Interviewer: How does this 68-residue minibinder sit on its target, a bacterial HTH arsR-type domain-containing protein?

Target: MNKGNAILTPDAKELDALSELHKALGDYTRIRILWLLMKREWCVSELAGEMKMTESAISHQLRILRSARLVIGHKAGKNVFYSLTDEHVRWILEKTYDHISEQ

Starting binder: QTLSEFRMGSLQYYAAYIKRMLENGEGDKDWYRERFTGMVKRFFSEERNEDLREQAREVYRAFLKVVN

Designer: Two helices make the contacts. On the first, binder Phe6 rests against target Trp35, Met38 and Lys39, Leu3 and Arg7 meet target Glu94, and a row of tyrosines lies along target Lys39 to Glu41. The second stretches from target Glu41 and His74 to Trp91 and Lys95. Every structure and outcome here is a model's prediction, not a laboratory measurement.

Interviewer: What does the first round's binder edit, Tyr17His, do?

Designer: It is expected to enhance affinity and is carried forward. Histidine keeps this first-helix position against target Arg40 and Glu41, adding a hydrogen bond to Glu41 and contact with Phe81. Binder Met21 also reaches target Phe81. These gains seem to outweigh hydrogen bonds lost elsewhere.

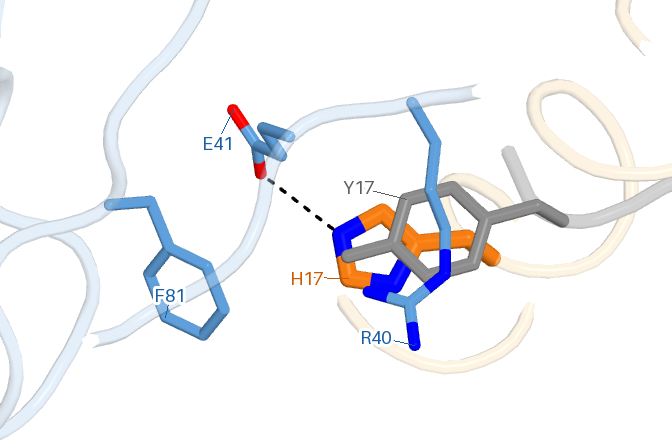
Tyr17His beside target Arg40, Glu41 and Phe81, with the old side chain gray, the new one orange and target residues blue. Throughout, dashed lines are the polar contacts of just the one model drawn; some don't hold up in repeat predictions, and the text doesn't count them.

Interviewer: And Ser10Ala, on the same helix?

Designer: Predicted affinity is about the same, so serine stays. Both side chains touch target Lys39, suggesting that the hydroxyl contributes little.

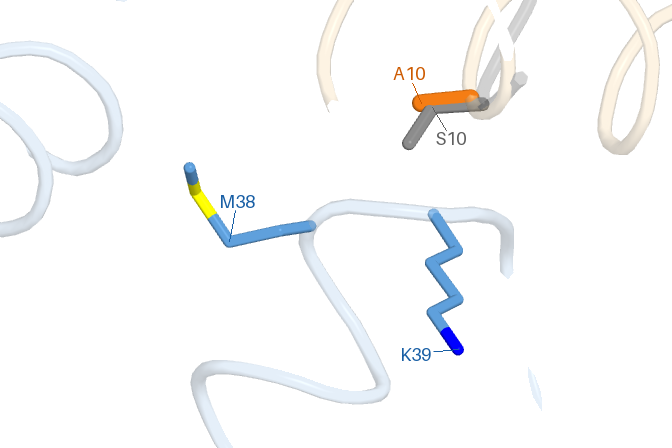
Ser10Ala beside target Met38 and Lys39.

Interviewer: What about Tyr32His, on the second helix?

Designer: That variant is far less likely to bind, by the model. Tyrosine hydrogen-bonds to target Glu41 and lies against His74. The shorter histidine may not span that gap, but the variant cannot be placed reliably, so this is conjecture.

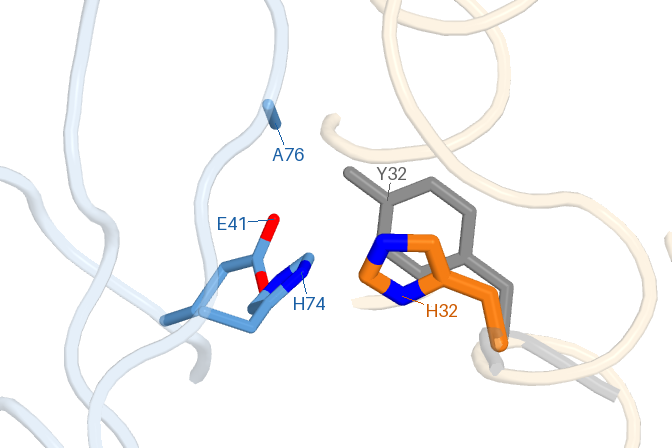
Tyr32His, laid onto the earlier pose, with target Glu41, His74 and Ala76.

Interviewer: How does Ser10Trp fare?

Designer: It is computed to be strongly unfavorable. No trustworthy pose emerges, though a bulky indole plausibly cannot fit where serine sits against target Lys39.

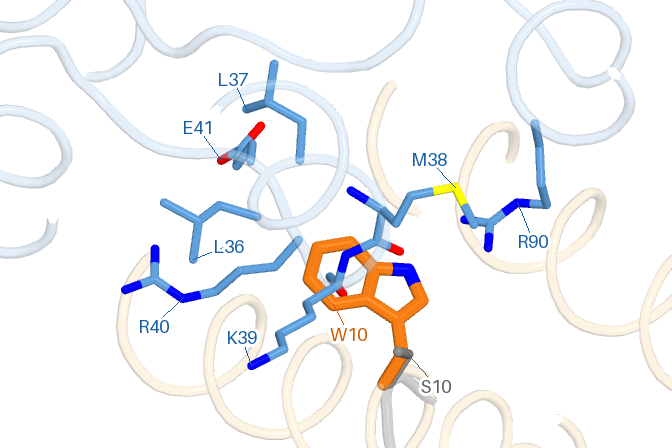
Ser10Trp, laid onto the earlier pose, with target residues including Met38, Lys39 and Arg90.

Interviewer: And Arg35Lys, in the second helix?

Designer: The variant is predicted to bind more weakly. Lysine keeps the hydrogen bonds to the target backbone at Leu84 and Thr85, but loses the one to Ser83 and the contact with Ile72. Arginine's broad, flat tip probably matters beyond its charge.

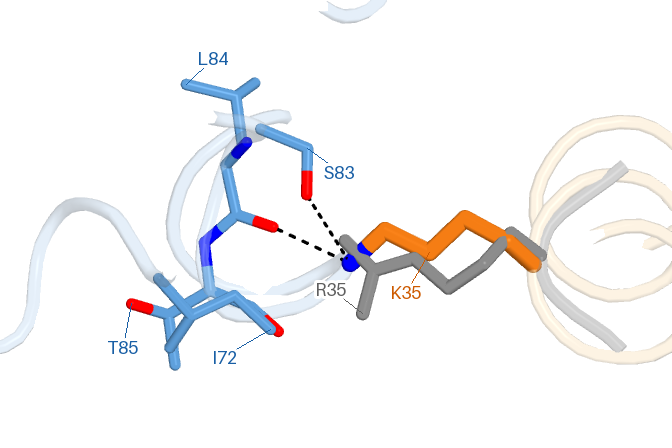
Arg35Lys with target Ile72, Ser83, Leu84 and Thr85.

Interviewer: What happens with Ser10Asp?

Designer: It is expected to reduce affinity sharply. Aspartate forms salt bridges with target Lys39 and Arg90 but sits near the negative Glu94, while binder Phe6 loses contact with target Met38 and Lys39. Repulsion and disturbed packing may cost more than the bridges return.

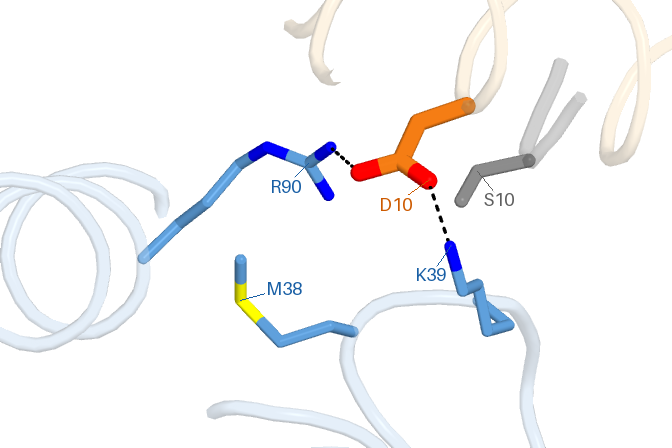
Ser10Asp with target Met38, Lys39 and Arg90.

Interviewer: And Leu3Asn, near the start of the first helix?

Designer: Much weaker binding is predicted. Leucine's packing against target Glu94 gives way to a hydrogen bond with Asp98, and binder Arg7 loses its salt bridge to target Glu94. A nonpolar neighbor may help hold that pair together.

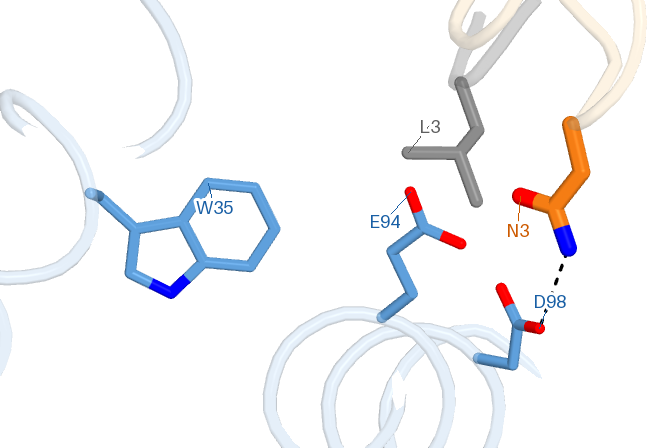
Leu3Asn with target Trp35, Glu94 and Asp98.

Interviewer: What does Met21Arg do, further along that helix?

Designer: By the model, it makes binding far less likely. Arginine still touches target Phe81 and adds a salt bridge to Glu41, but binder His17, Trp31 and Tyr32 each lose some packing. Other contacts form, so the cause is uncertain, but the charge may unsettle this cluster.

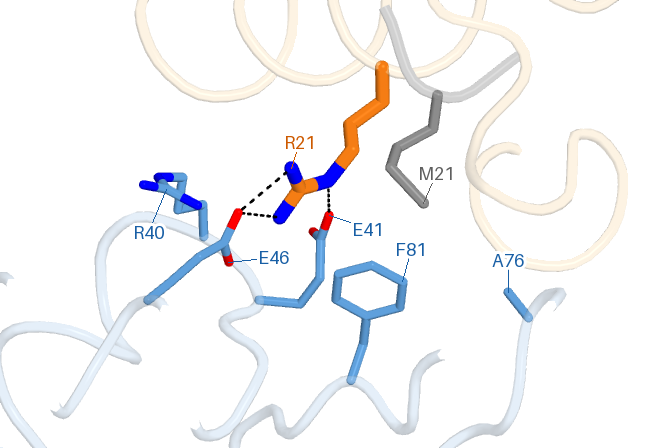
Met21Arg with target residues including Arg40, Glu41 and Phe81.

Interviewer: How about Leu3Lys?

Designer: This edit is computed to be highly unfavorable. Lysine pairs with target Asp98 and gives up the packing on Glu94. As with asparagine, a polar link to Asp98 appears a poor exchange.

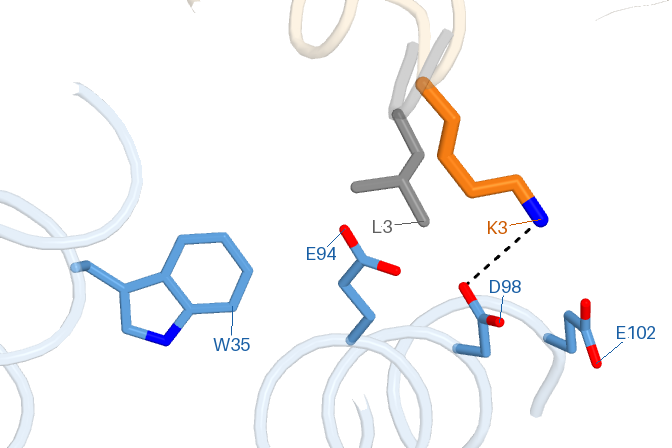
Leu3Lys with target Trp35, Glu94, Asp98 and Glu102.

Interviewer: And Ser10Leu?

Designer: It is expected to reduce affinity. Leucine reaches target Met38 as well as Lys39, but binder Phe6 loses its contact with Lys39, and binder Arg7 its salt bridge. The extra bulk probably displaces its neighbors.

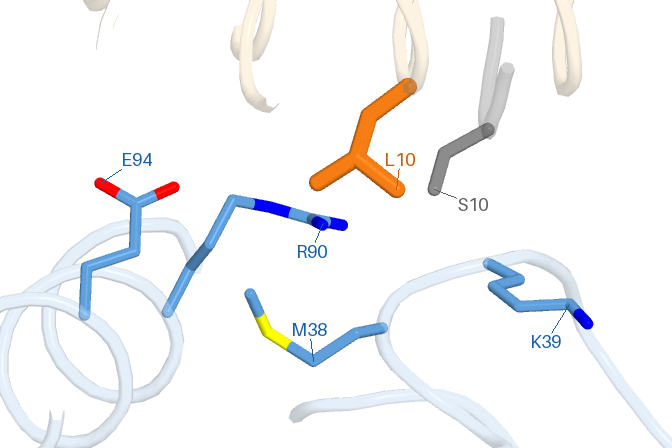
Ser10Leu with target Met38, Lys39, Arg90 and Glu94.

Interviewer: What comes of Leu3Tyr?

Designer: Binding is predicted to weaken. Tyrosine stays against target Glu94 and hydrogen-bonds to it, but binder Arg7 loses its salt bridge there. The retained packing may explain why this costs less than asparagine or lysine. The best design so far still carries only Tyr17His.

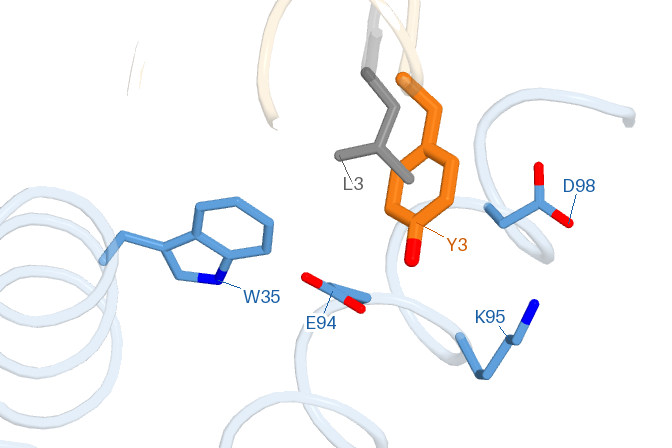
Leu3Tyr with target Trp35, Glu94, Lys95 and Asp98.

Interviewer: What about Tyr14Ser, midway along the first helix?

Designer: The variant is predicted to bind more tightly and becomes the best design so far. Tyrosine touches target Arg40 and Glu41, whereas serine touches only Arg40. The contacts don't explain the gain, although removing the ring might relieve crowding.

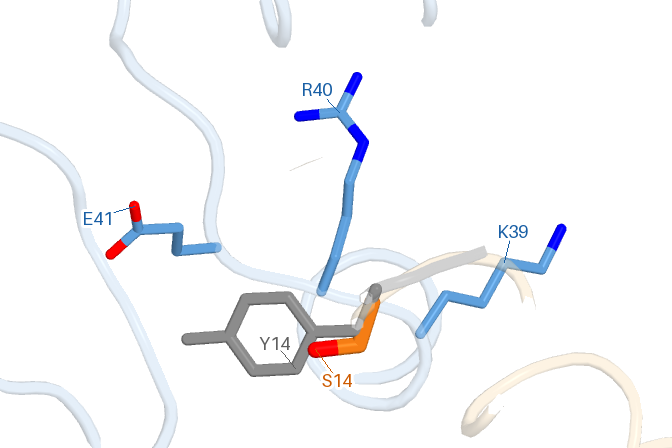
Tyr14Ser with target Lys39, Arg40 and Glu41.

Interviewer: And Arg42Tyr, on the second helix?

Designer: It is computed to be favorable, and it is kept. Tyrosine retains contact with target Glu87 and Arg90, adds packing against Trp91 and Glu94, and replaces the salt bridge to Glu94 with a hydrogen bond. A ring seems to cover this surface better, even though binder Glu46 now lies near that same negative charge.

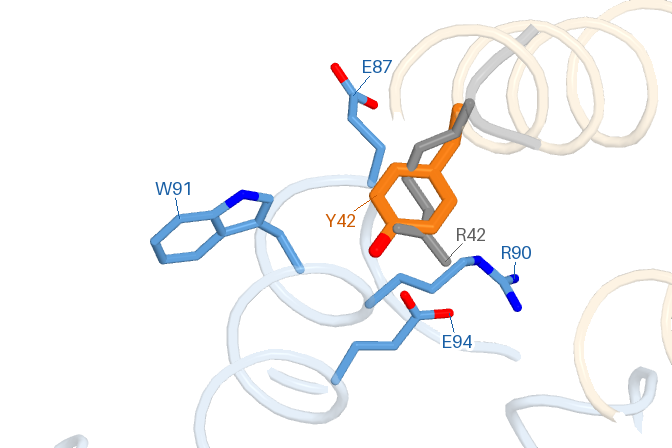
Arg42Tyr with target Glu87, Arg90, Trp91 and Glu94.

Interviewer: What does Glu26Asp do, in the loop between these helices?

Designer: It leaves expected affinity essentially unchanged, and glutamate stays. Either acid rests against target Gly77, so the difference in length seems unimportant.

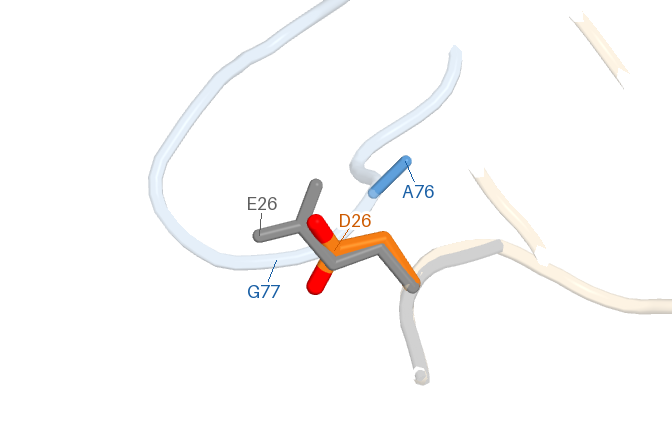
Glu26Asp beside target Ala76 and Gly77.

Interviewer: How does the round with Phe6Tyr go?

Designer: The model makes this variant less likely to bind. The ring still meets target Trp35 but loses Met38 and Lys39. The added hydroxyl probably suits this largely nonpolar patch poorly and shifts the ring.

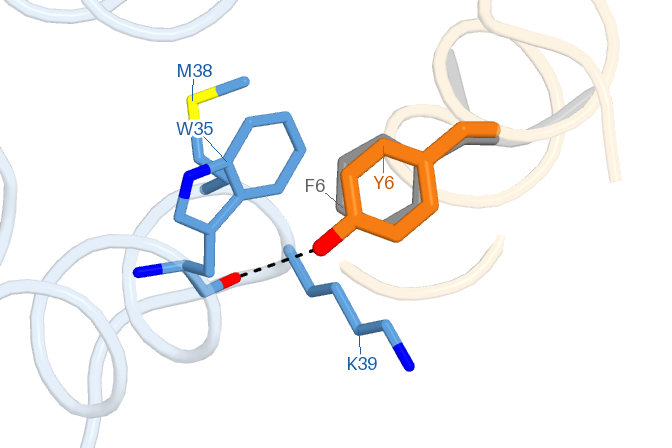
Phe6Tyr with target Trp35, Met38 and Lys39.

Interviewer: And Gly27Asp, in the loop?

Designer: That edit is computed to be unfavorable. Glycine only grazes target His74, Ala76 and Gly77, and aspartate finds no lasting partner. Its loop neighbors gain contacts, but binder Ser14, His17 and Tyr32 lose some. Glycine's flexibility may let the helices settle into place.

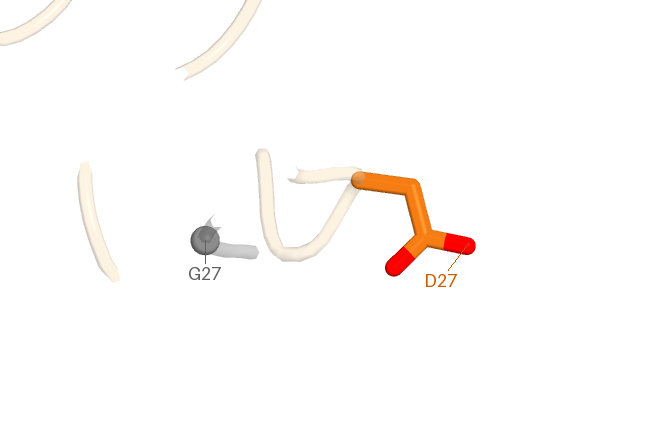
Gly27Asp, with the old binder laid onto the new pose and no target residue close enough to draw.

Interviewer: What about Arg7His, in the first helix?

Designer: Reduced affinity is expected. Arginine both lies against target Glu94 and forms a salt bridge with it. Histidine, shorter and mostly neutral, offers only a hydrogen bond, which likely accounts for the drop.

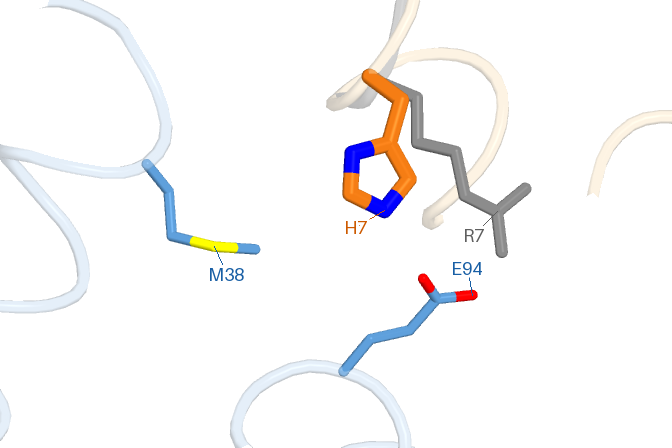
Arg7His with target Met38 and Glu94.

Interviewer: And Ser14Gln?

Designer: It is predicted to bind about as tightly, so serine remains. Glutamine keeps the contact with target Arg40 and adds a hydrogen bond to the backbone of Glu41, without evident benefit. A longer, flexible side chain apparently fits here more easily than tyrosine's ring.

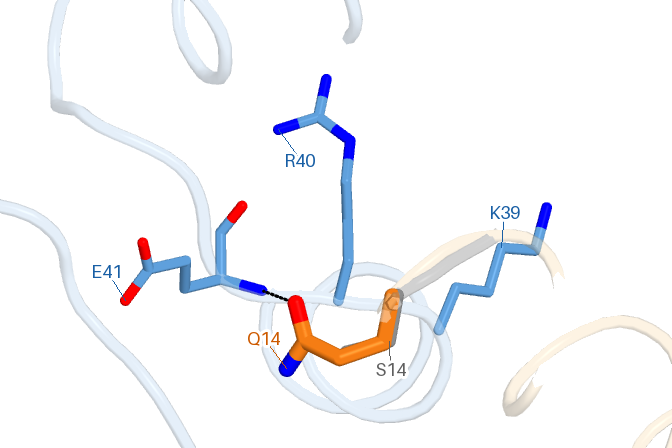
Ser14Gln with target Lys39, Arg40 and Glu41.

Interviewer: What does Lys41Ala do, on the binder's second helix?

Designer: It is computed to be neutral and is not kept. Neither residue touches the target consistently, which fits that outcome.

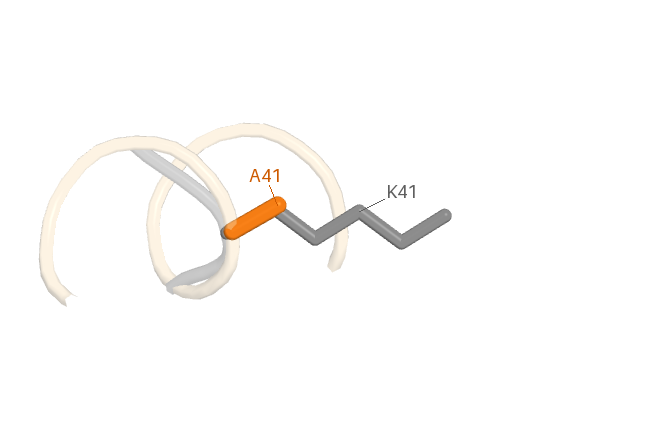
Lys41Ala, with no target residue near enough to draw.

Interviewer: Which design comes out best overall?

Designer: The one combining Tyr17His, Tyr14Ser and Arg42Tyr. It is predicted to bind far more tightly than the start, and its interface is modelled with confidence.

Its sequence is: QTLSEFRMGSLQYSAAHIKRMLENGEGDKDWYRERFTGMVKYFFSEERNEDLREQAREVYRAFLKVVN

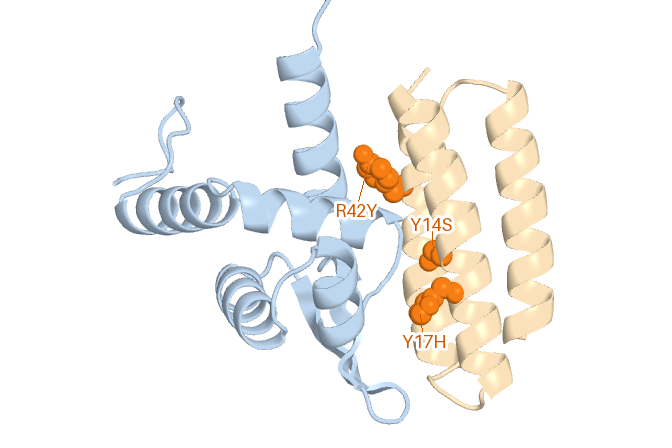
The final complex, with the target pale blue, the binder pale orange and side chains that differ from the start as orange spheres.

Interviewer: So what does this target want from a binder?

Designer: Around target Trp35, Met38 and Glu94, the predictions favor nonpolar Leu3 and Phe6, a salt bridge from Arg7, and a tyrosine at binder position 42 that both packs and hydrogen-bonds. Around target Glu41, His74 and Phe81, they favor hydrogen-bonding rings at binder His17 and Tyr32, beside an uncharged Met21. Binder Arg35 supplies the reach and hydrogen-bond donors for target Ser83 to Thr85.

On the binder, they also favor a small, uncharged residue at position 10, serine or glutamine at 14, and glycine at 27. They argue against bulk at 10, a hydroxyl on the ring at 6, and new charges at 3, 10 or 21, where added salt bridges come at the expense of existing packing.